# Antibody Fv variants against a Flavobacteriales M23 peptidase

Target, a family M23 peptidase from Flavobacteriales: MVGIKKQNITVDALKLKTVEVDTFKVTNGYDFPVGKPDAKQYYNAQGFQENYHLGDDWNGVGGGNTDLGDPIYAIANGYVSFAEDIKGGWGNVIRIVHYNPDQSKIESVYAHCQSISVAKGQYITKGTVIGTIGTADGAYLAHLHLEVRDALNMPIGPGYSSDTEGYLDPTNYINNNR

Starting Fv, numbered sequentially along each chain: VH: QVQLQESGPGLVKPSETLSLTCTVSGFDIDLYMLHWVRQAPGKGLEWLGVIMQGGDTNYNTPFTSRLTISVDTSKNQFSLKLSSVTAADTAVYYCARAPELYLDHWGQGTLVTVSS VL: EIVLTQSPDFQSVTPKEKVTITCRASQSVKKFLHWYQQKPDQSPKLLIKHATELQSGIPSRFSGSGSGTDFTLTINSLEAEDAATYYCQQVHKMLYTFGQGTKLEIK

The predicted pose of the binder on its target:
């Protein structure tokens, strides 16, 4: 019998590499998108369903435009499905799909960005800088508009509506899935 | 340059429908909330209603049975219809746009007189 | 529904003086309180948004303060062109209301 003795160490290395790649594609908890991980030095100026609002408006405690250009972080591991300027009141928009361990999926939307530092097709990890806080070309004072949706690929939507189908409370979702 | 301009009849008979159009330019009408506000002669501002992005509306309580706000995006226009008018509806009518919960640009206003 | 009460209703003022106008909400509106100026025969113009934030193009002599129920508009060195009626505005449950207005006239 010809010497067909093989050490199976490469199987363990491949298994570890495969687990590591798959792990970053699945969420491992959720953090806040500003002042990471707990929104330190930020407050939610208008929350979900306050005045029919479909998301959270995160502002720095300094007020005004003092948070202009501050980093925006991905709330969880995910896949960047959209990263473009759609202009108007939305401005620069980032959308990220998050795959949870229970196989559920949600989408986070980050609007009014000054800059975008990610592209459609990228996988990113929780706490990655994805952009900076902006004003939607001066339509607003600087803030981050964050939405969390439980239906993927919906139209960008109205930002305000009495109909919340497909939308979740972002603060509650993050707090319940840390 | 952001502009809003009201148009419509300046005189309306009692019991008829007041109909106004606001023509906009310099912004995408679908990306903003759109408001109607009026001001009776010598009086303060009275909010009438809003149409939100996507077509959802909210009207000031006294007007819920008489007021319709609608948008025609292909014409860059939104409109006001106020049914069953009386002399109390005589006012300057303003259209306005809102990026959020404040009205950042206003039309010049148009006087509508309700008189027999 | 929220009532906004402005004080005073009317004030006769002297150029270069400091003028203060108040707006009181019947319940908290947090910082969702905005100020408008309406000059005679003109449409309203946004001055201050979110209680304290000066709108682009508005002179720095205008300022706003307050949160919750008590708000103030201040004109630090009044100019003749500031003769106008001033309105506060809030939103609650997507219902918008204006204060009754404060008219400033030059002495």
């Amino acid at each position: 019998m010809v010497g067909i003795k093989k050490q199976n160490i490469t199987v363990d290395a491949l298994k570890l590499k495969t687990v590591e790649v798959d792990t970053f594609k699945v969420t491992n908890g959720y953090d806040f998108p500003v002042g990471k991980p707990d929104a330190k030095q930020y407050y939610n100026a208008q929350g979900f369903q306050e005045n029919y609002h479909l998301g959270d408006d995160w502002n720095g405690v300094g007020g005004g435009n003092t948070d202009l250009g501050d980093p925006i972080y991905a709330i969880a591991n995910g896949y960047v499905s959209f990263a473009e300027d759609i202009k108007g009141g939305w401005g620069n928009v980032i959308r990220i799909v998050h795959y949870n361990p229970d196989q559920s999926k949600i989408e986070s939307v980050y609007a009014h960005c000054q800059s975008i530092s990610v592209a459609k097709g990228q996988y990113i990890t929780k706490g990655t800088v994805i952009g900076t806080i902006g004003t939607a070309d001066g339509a607003y004072l600087a803030h981050l508009h964050l939405e969390v949706r439980d239906a993927l690929n919906m139209p960008i939507g109205p930002g305000y509506s009495s109909d919340t189908e497909g939308y979740l409370d972002p603060t509650n979702y993050i707090n319940n899935n840390r | 340059q952001v502009q809003l301009q009201e148009s419509g009849p300046g005189l309306v008979k009692p019991s008829e429908t007041l109909s106004l159009t606001c023509t906009v330019s310099g912004f995408d009408i679908d990306l903003y909330m759109l408001h109607w506000v009026r001001q009776a002669p010598g009086k303060g501002l009275e909010w009438l209603g809003v149409i939100m992005q996507g077509g959802d509306t909210n009207y000031n309580t006294p007007f819920t049975s008489r007021l319709t706000i609608s948008v025609d995006t292909s014409k860059n226009q939104f409109s006001l219809k106020l049914s069953s008018v009386t002399a109390a509806d005589t006012a300057v009518y303003y259209c306005a746009r809102a990026p959020e919960l404040y009205l950042d640009h206003w039309g010049q206003g148009t006087l509508v007189t309700v008189s027999s | 529904e929220i009532v906004l009460t402005q004080s005073p209703d009317f004030q006769s003022v002297t150029p270069k003086e400091k003028v203060t106008i108040t707006c009181r909400a019947s319940q908290s509106v947090k910082k969702f309180l905005h100020w408008y100026q309406q000059k005679p025969d003109q449409s309203p113009k946004l001055l201050i948004k979110h209680a304290t934030e000066l709108q682009s193009g508005i002179p720095s002599r205008f300022s706003g303060s307050g949160s919750g129920t008590d708000f103030t508009l201040t004109i630090n060195s009044l100019e003749a062109e500031d003769a106008a009626t001033y309105y506060c505005q809030q939103v609650h449950k997507m219902l918008y209301t204006f204060g009754q207005g404060t008219k400033l006239e030059i002495k």

All structures and binding outcomes described here were computed, not measured.

## Heavy-chain Gln53→Leu and light-chain Val91→Ala

The first mutant combined heavy-chain Gln53→Leu in CDR-H2 with light-chain Val91→Ala in CDR-L3. Its parent, the starting Fv, had no reliable pose from which to read contacts. The mutant was a weaker predicted binder than the parent and was dropped. Its own placement was also uncertain, leaving the loss unexplained.

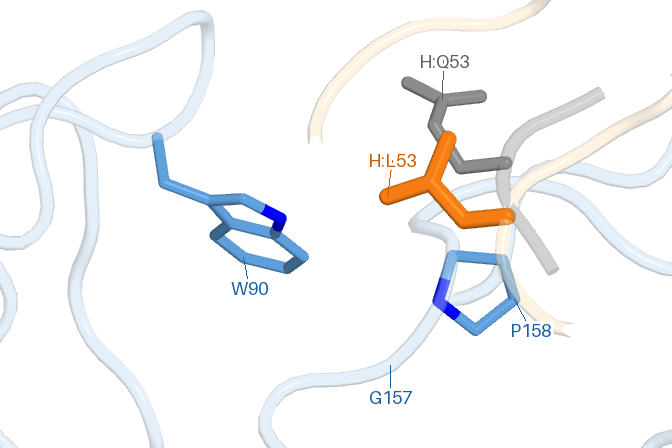
Heavy-chain Gln53→Leu with target Trp90, Gly157 and Pro158, showing the old side chain in gray, the new one in orange and target residues in blue. Throughout, dashed lines are the polar contacts of just the one model drawn; some don't hold up in repeat predictions, and the text doesn't count them.

## Heavy-chain Glu100→Asn and Tyr102→Leu

Glu100→Asn and Tyr102→Leu removed a charge and an aromatic ring from heavy-chain CDR-H3, whose contacts were undefined. The pair was predicted to make a poorer binder than the parent. No dependable complex emerged to suggest why, and the starting Fv was retained.

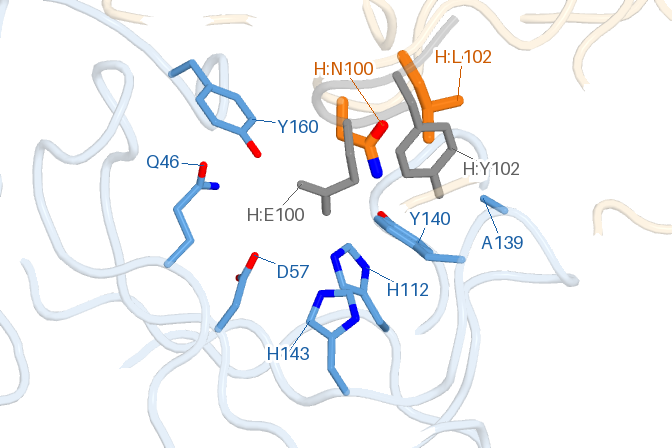
Heavy-chain Glu100→Asn and Tyr102→Leu with target Asp57, Ala139, Tyr140 and Tyr160.

## Heavy-chain Met33→Leu

Heavy-chain Met33 in CDR-H1, which had no assignable contacts, was replaced by the shorter, branched leucine. This mutant was predicted to bind far more strongly and became the parent. It adopted a well-defined pose, with Leu33 resting against target Pro158 and Tyr160. Leucine probably fitted these two rings more snugly than the longer, more flexible methionine.

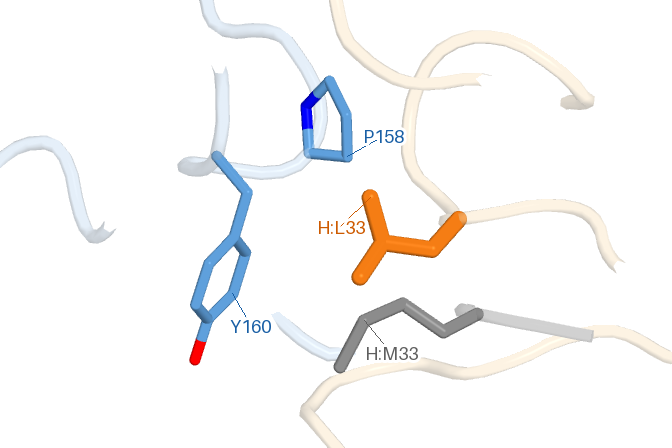
Heavy-chain Met33→Leu with target Pro158 and Tyr160.

## Heavy-chain Leu33→Phe

Leu33→Phe enlarged the heavy-chain side chain lying against target Pro158 and Tyr160. Modelled binding was far looser than the parent's, so leucine stayed. The Fv could no longer be placed reliably. Since methionine and phenylalanine are also nonpolar, the site appeared to select for size and shape as well as hydrophobicity.

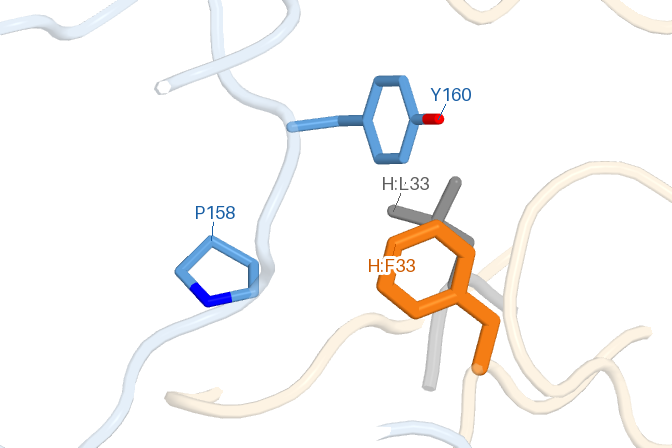
Heavy-chain Leu33→Phe with target Pro158 and Tyr160.

## Heavy-chain Asn58→Trp and Pro99→Tyr

Large aromatic residues replaced heavy-chain Asn58 in CDR-H2, which grazed target Tyr52, and heavy-chain Pro99 in CDR-H3, which leaned on target Tyr140. The result was a much weaker predicted binder, and the parent was kept. The mutant lacked a settled pose. Crowding or loss of proline's backbone constraint could have been responsible, but the edits were not separated.

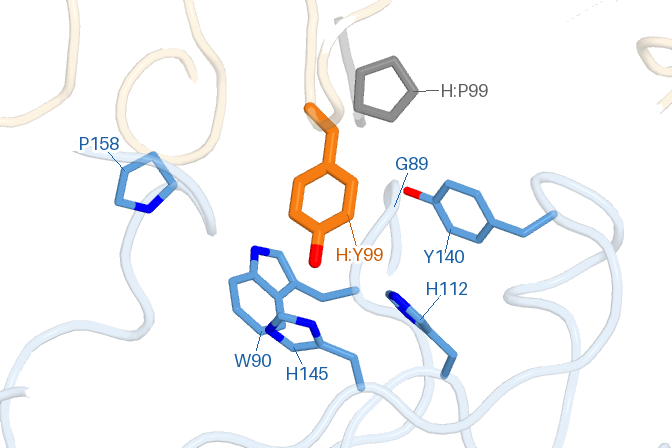
Heavy-chain Pro99→Tyr with target Gly89, Trp90, Tyr140 and Pro158.

## Heavy-chain Met52→Ser and Asn58→Phe

Met52→Ser and Asn58→Phe both altered heavy-chain CDR-H2. The methionine had contacted target Tyr52, Tyr160 and Ser161, while the asparagine only brushed target Tyr52. Together the edits were predicted to leave a far poorer binder and were discarded. New contacts could not be assigned. Serine may have left the two tyrosines without a nonpolar partner, although the added phenylalanine could also have interfered.

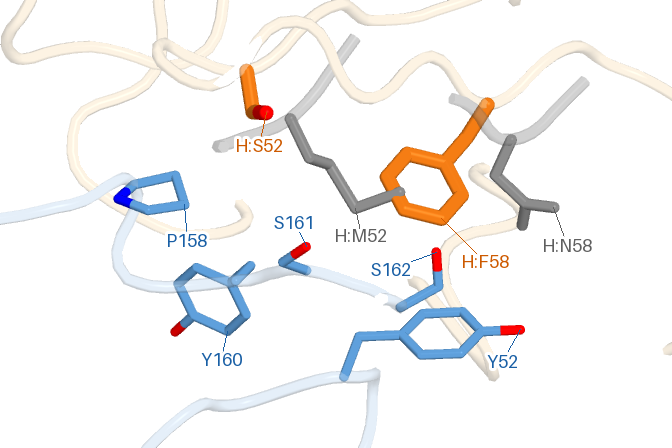
Heavy-chain Met52→Ser and Asn58→Phe with target Tyr52, Tyr160 and Ser161.

## Heavy-chain Asp30→Leu and Leu33→Pro

In heavy-chain CDR-H1, Asp30→Leu changed a residue that skimmed target Gly157 and Pro158, and Leu33→Pro changed one seated on target Pro158 and Tyr160. The mutant was expected to bind far less strongly and was not retained. Its pose was unresolved. Proline lacks both leucine's reach and a backbone NH, so it may have disturbed the packing and the loop, though position 30 could have contributed.

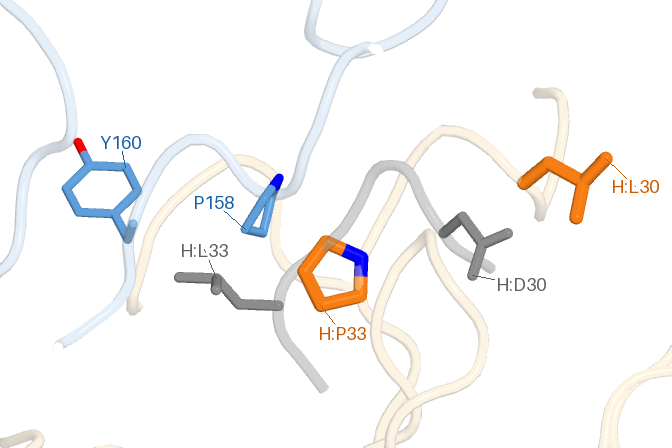
Heavy-chain Asp30→Leu and Leu33→Pro with target Pro158 and Tyr160.

## Heavy-chain Leu31→Ile and Leu33→Asn

Heavy-chain Leu31→Ile shifted the branch point of a CDR-H1 side chain touching target Trp90 and Ile156, while Leu33→Asn altered the partner of target Pro158 and Tyr160. Computed binding was much looser, and the parent stood. No trustworthy complex was obtained. Asparagine resembles leucine in size, but its polar amide plausibly suited the rings poorly. The effect of isoleucine alone remained unknown.

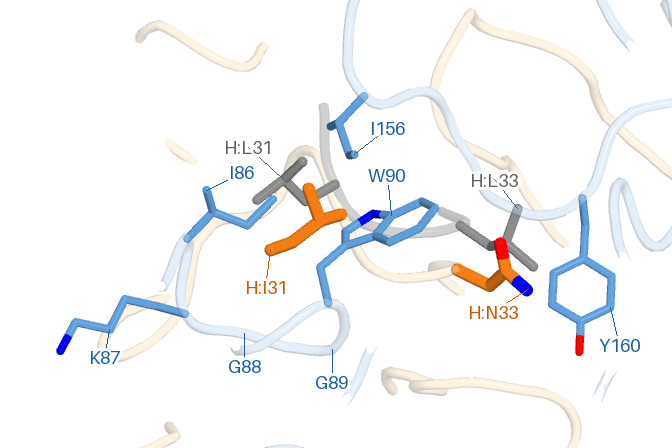
Heavy-chain Leu31→Ile and Leu33→Asn with target Ile86, Trp90, Ile156 and Tyr160.

## Heavy-chain Leu31→Arg and Leu101→Ile

Heavy-chain Leu31, beside target Trp90 and Ile156, became arginine, and heavy-chain Leu101 in CDR-H3, beside target Asn51 and Tyr160, became isoleucine. This mutant was a far weaker predicted binder than the parent and was set aside. Its orientation on the target was uncertain. Burying a charge on a hydrophobic patch was one possible cost, and altered branching in CDR-H3 another.

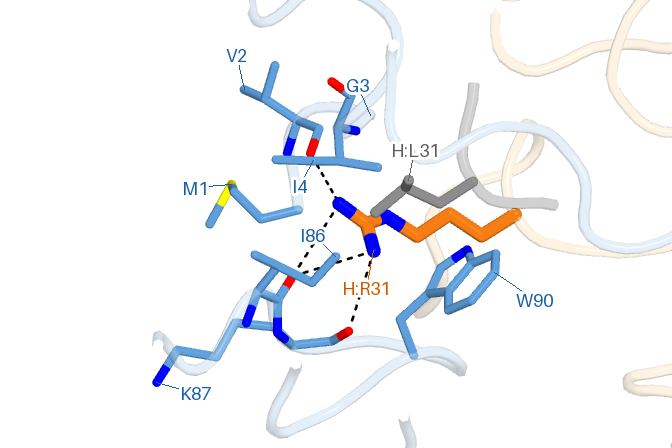
Heavy-chain Leu31→Arg with target Ile86, Lys87 and Trp90.

## Heavy-chain Leu33→Met and Gln53→Glu

Heavy-chain Leu33, against target Pro158 and Tyr160, reverted to methionine alongside Gln53→Glu. Heavy-chain Gln53 had lain over target Gly157 and Pro158, hydrogen-bonding to Tyr167 and, backbone to backbone, to Tyr160. The pair was predicted to make a much poorer binder and was rejected. The defined pose was lost. Given the earlier comparison at position 33, methionine alone could have explained this, so the effect of glutamate was unclear.

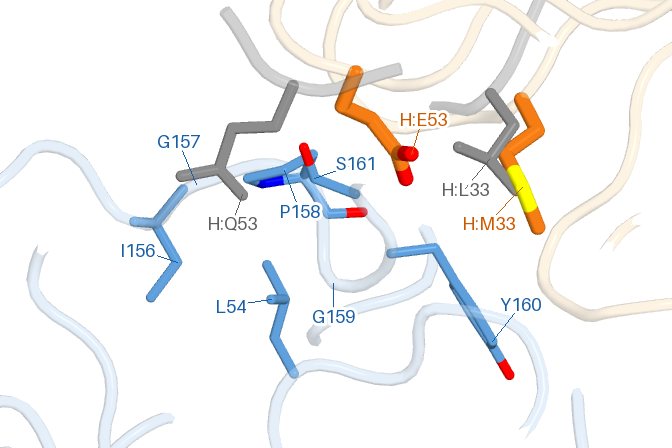
Heavy-chain Leu33→Met and Gln53→Glu with target Gly157, Pro158, Tyr160 and Ser161.

## Heavy-chain Tyr102→Ile and light-chain Phe32→Leu

Tyr102→Ile replaced a heavy-chain residue that contacted target Tyr140 and hydrogen-bonded to the Ala139 backbone. Phe32→Leu replaced a light-chain CDR-L1 ring lying against target Gln46 and Glu50. The mutant was predicted to bind more strongly and became the parent.

Heavy-chain Ile102 made no persistent target contact, and light-chain Leu32 only grazed target Asn51, so the contacts did not explain the gain. Smaller side chains may have let neighbouring loops settle better, but neither edit could be credited individually.

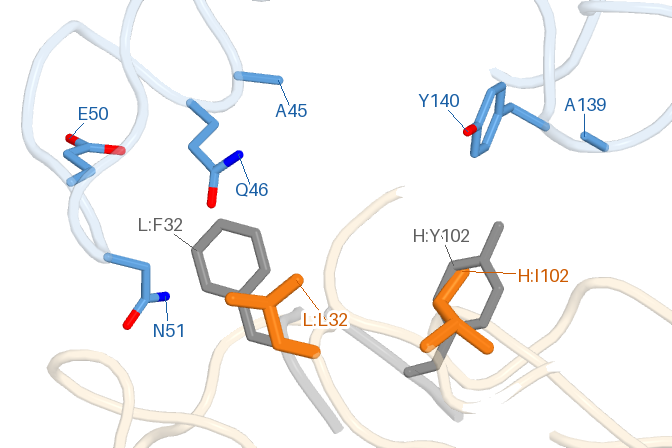
Heavy-chain Tyr102→Ile and light-chain Phe32→Leu with target Gln46, Glu50, Asn51, Ala139 and Tyr140.

## Heavy-chain Leu31→Phe

Phenylalanine replaced heavy-chain Leu31, which in this parent nestled among target Ile86, Trp90 and Ile156. Predicted binding was far looser, and leucine was kept. Phe31 still reached Trp90 and Ile156 but no longer met Ile86. That modest change hardly accounted for so large a loss, although the rigid ring may have fitted the patch less well.

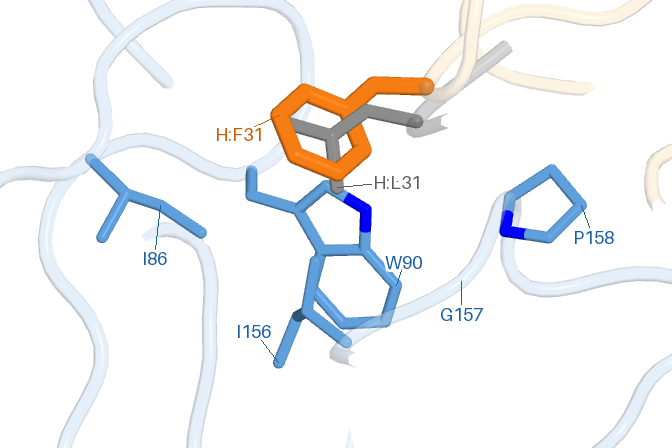
Heavy-chain Leu31→Phe with target Ile86, Trp90 and Ile156.

## Heavy-chain Asp30→Glu and Asp56→Lys

Heavy-chain Asp30→Glu lengthened a side chain at the fringe of target Gly157 and Pro158. Asp56→Lys reversed the charge of a CDR-H2 residue hydrogen-bonded to target Ser161 and Ser162. The mutant was a stronger predicted binder and took over as parent.

Glu30 remained peripheral, while Lys56 gave up the serine hydrogen bonds and lay against target Asp163. A positive charge probably suited this acidic neighbour, although no salt bridge was seen and the edit was not tested alone.

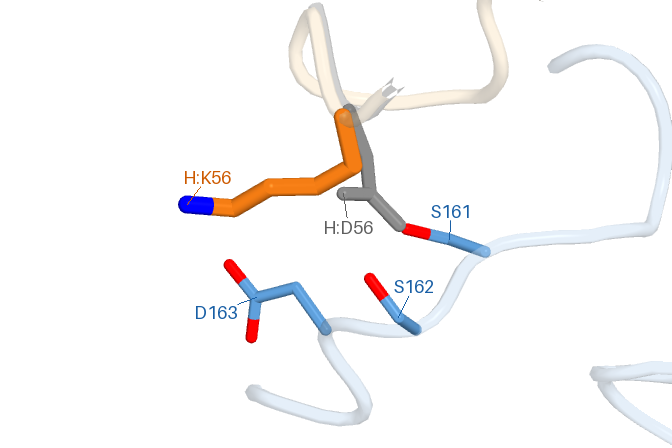
Heavy-chain Asp56→Lys with target Ser161, Ser162 and Asp163.

## Heavy-chain Glu30→Gln

Glu30→Gln neutralized the heavy-chain residue that lightly brushed target Gly157 and Pro158. The edit was predicted to leave binding about unchanged, and the parent was retained. Gln30 made the same marginal contacts, suggesting that charge mattered little here.

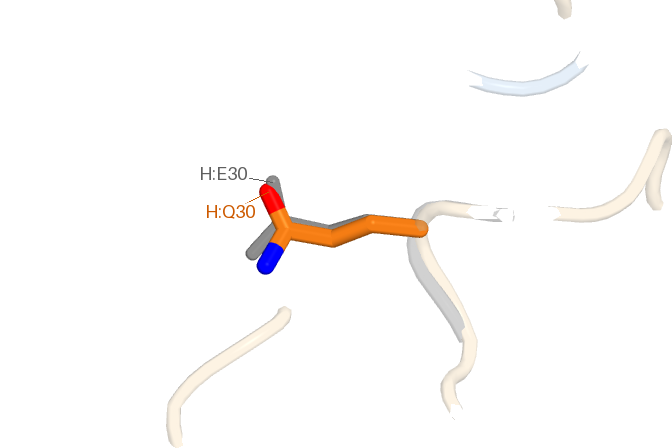
Heavy-chain Glu30→Gln, with no target residue near enough to be drawn.

## Heavy-chain Leu33→Gly and Pro99→Gln

Heavy-chain Leu33→Gly removed the side chain resting on target Pro158 and Tyr160, and Pro99→Gln replaced a CDR-H3 residue in glancing contact with target Gly89, Tyr140 and Pro158. The mutant was expected to bind much less strongly and was dropped. It had no reliable pose. Lost packing and greater loop flexibility were plausible causes, but could not be told apart.

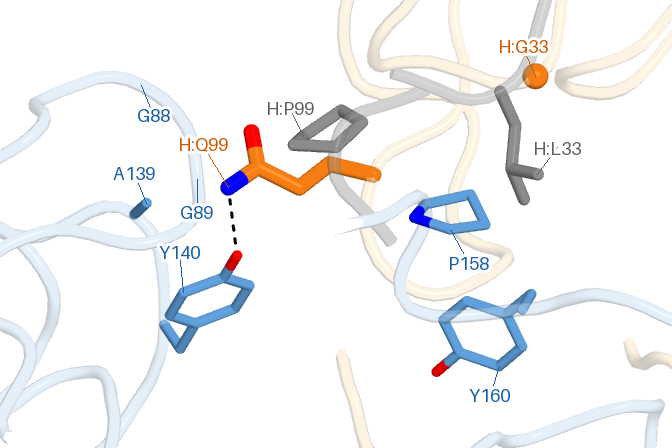
Heavy-chain Leu33→Gly and Pro99→Gln with target Gly89, Tyr140, Pro158 and Tyr160.

## The resulting Fv

The best design carried heavy-chain Asp30→Glu, Met33→Leu, Asp56→Lys and Tyr102→Ile, together with light-chain Phe32→Leu. Its interface was modelled with confidence, and its predicted binding was far better than that of the starting Fv.

Final sequence: VH: QVQLQESGPGLVKPSETLSLTCTVSGFDIELYLLHWVRQAPGKGLEWLGVIMQGGKTNYNTPFTSRLTISVDTSKNQFSLKLSSVTAADTAVYYCARAPELILDHWGQGTLVTVSS VL: EIVLTQSPDFQSVTPKEKVTITCRASQSVKKLLHWYQQKPDQSPKLLIKHATELQSGIPSRFSGSGSGTDFTLTINSLEAEDAATYYCQQVHKMLYTFGQGTKLEIK

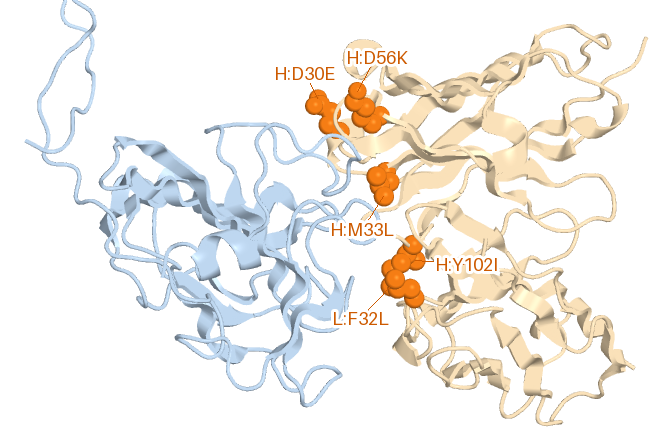
The final complex, with the target in pale blue, the Fv in pale orange and side chains that differ from the start as orange spheres.

## What the predictions favored

The predictions favored medium-sized nonpolar side chains against the target's rings. The clearest cases were heavy-chain Leu33, on target Pro158 and Tyr160, and heavy-chain Leu31, on target Trp90 and Ile156. Heavy-chain Met52 and Leu101 and light-chain Met94 also gathered around target Tyr160, with both methionines reaching target Tyr52.

Polar contacts surrounded this core, though none was tested by a single edit. Heavy-chain Gln53 hydrogen-bonded to target Tyr160, Ser161 and Tyr167, and heavy-chain Glu100 to Tyr160, despite lying near the like-charged target Asp57. The backbones of light-chain Lys93 and Met94 bonded to target Asn51, and light-chain Lys49 to the backbone of target Ala139. Lysines also faced acidic residues: light-chain Lys30 formed a salt bridge with target Glu50, and heavy-chain Lys56 adjoined target Asp163.

Smaller aliphatic residues were preferred, as a pair, to the aromatics at heavy-chain 102 and light-chain 32, while heavy-chain 30 accepted glutamate or glutamine. The predictions argued most directly against phenylalanine at heavy-chain 31 or 33 and methionine at 33. On the weaker evidence of paired edits, they also disfavored glycine, proline or asparagine at heavy-chain 33, arginine or isoleucine at 31, serine at 52, aromatics at 58 and replacement of Pro99.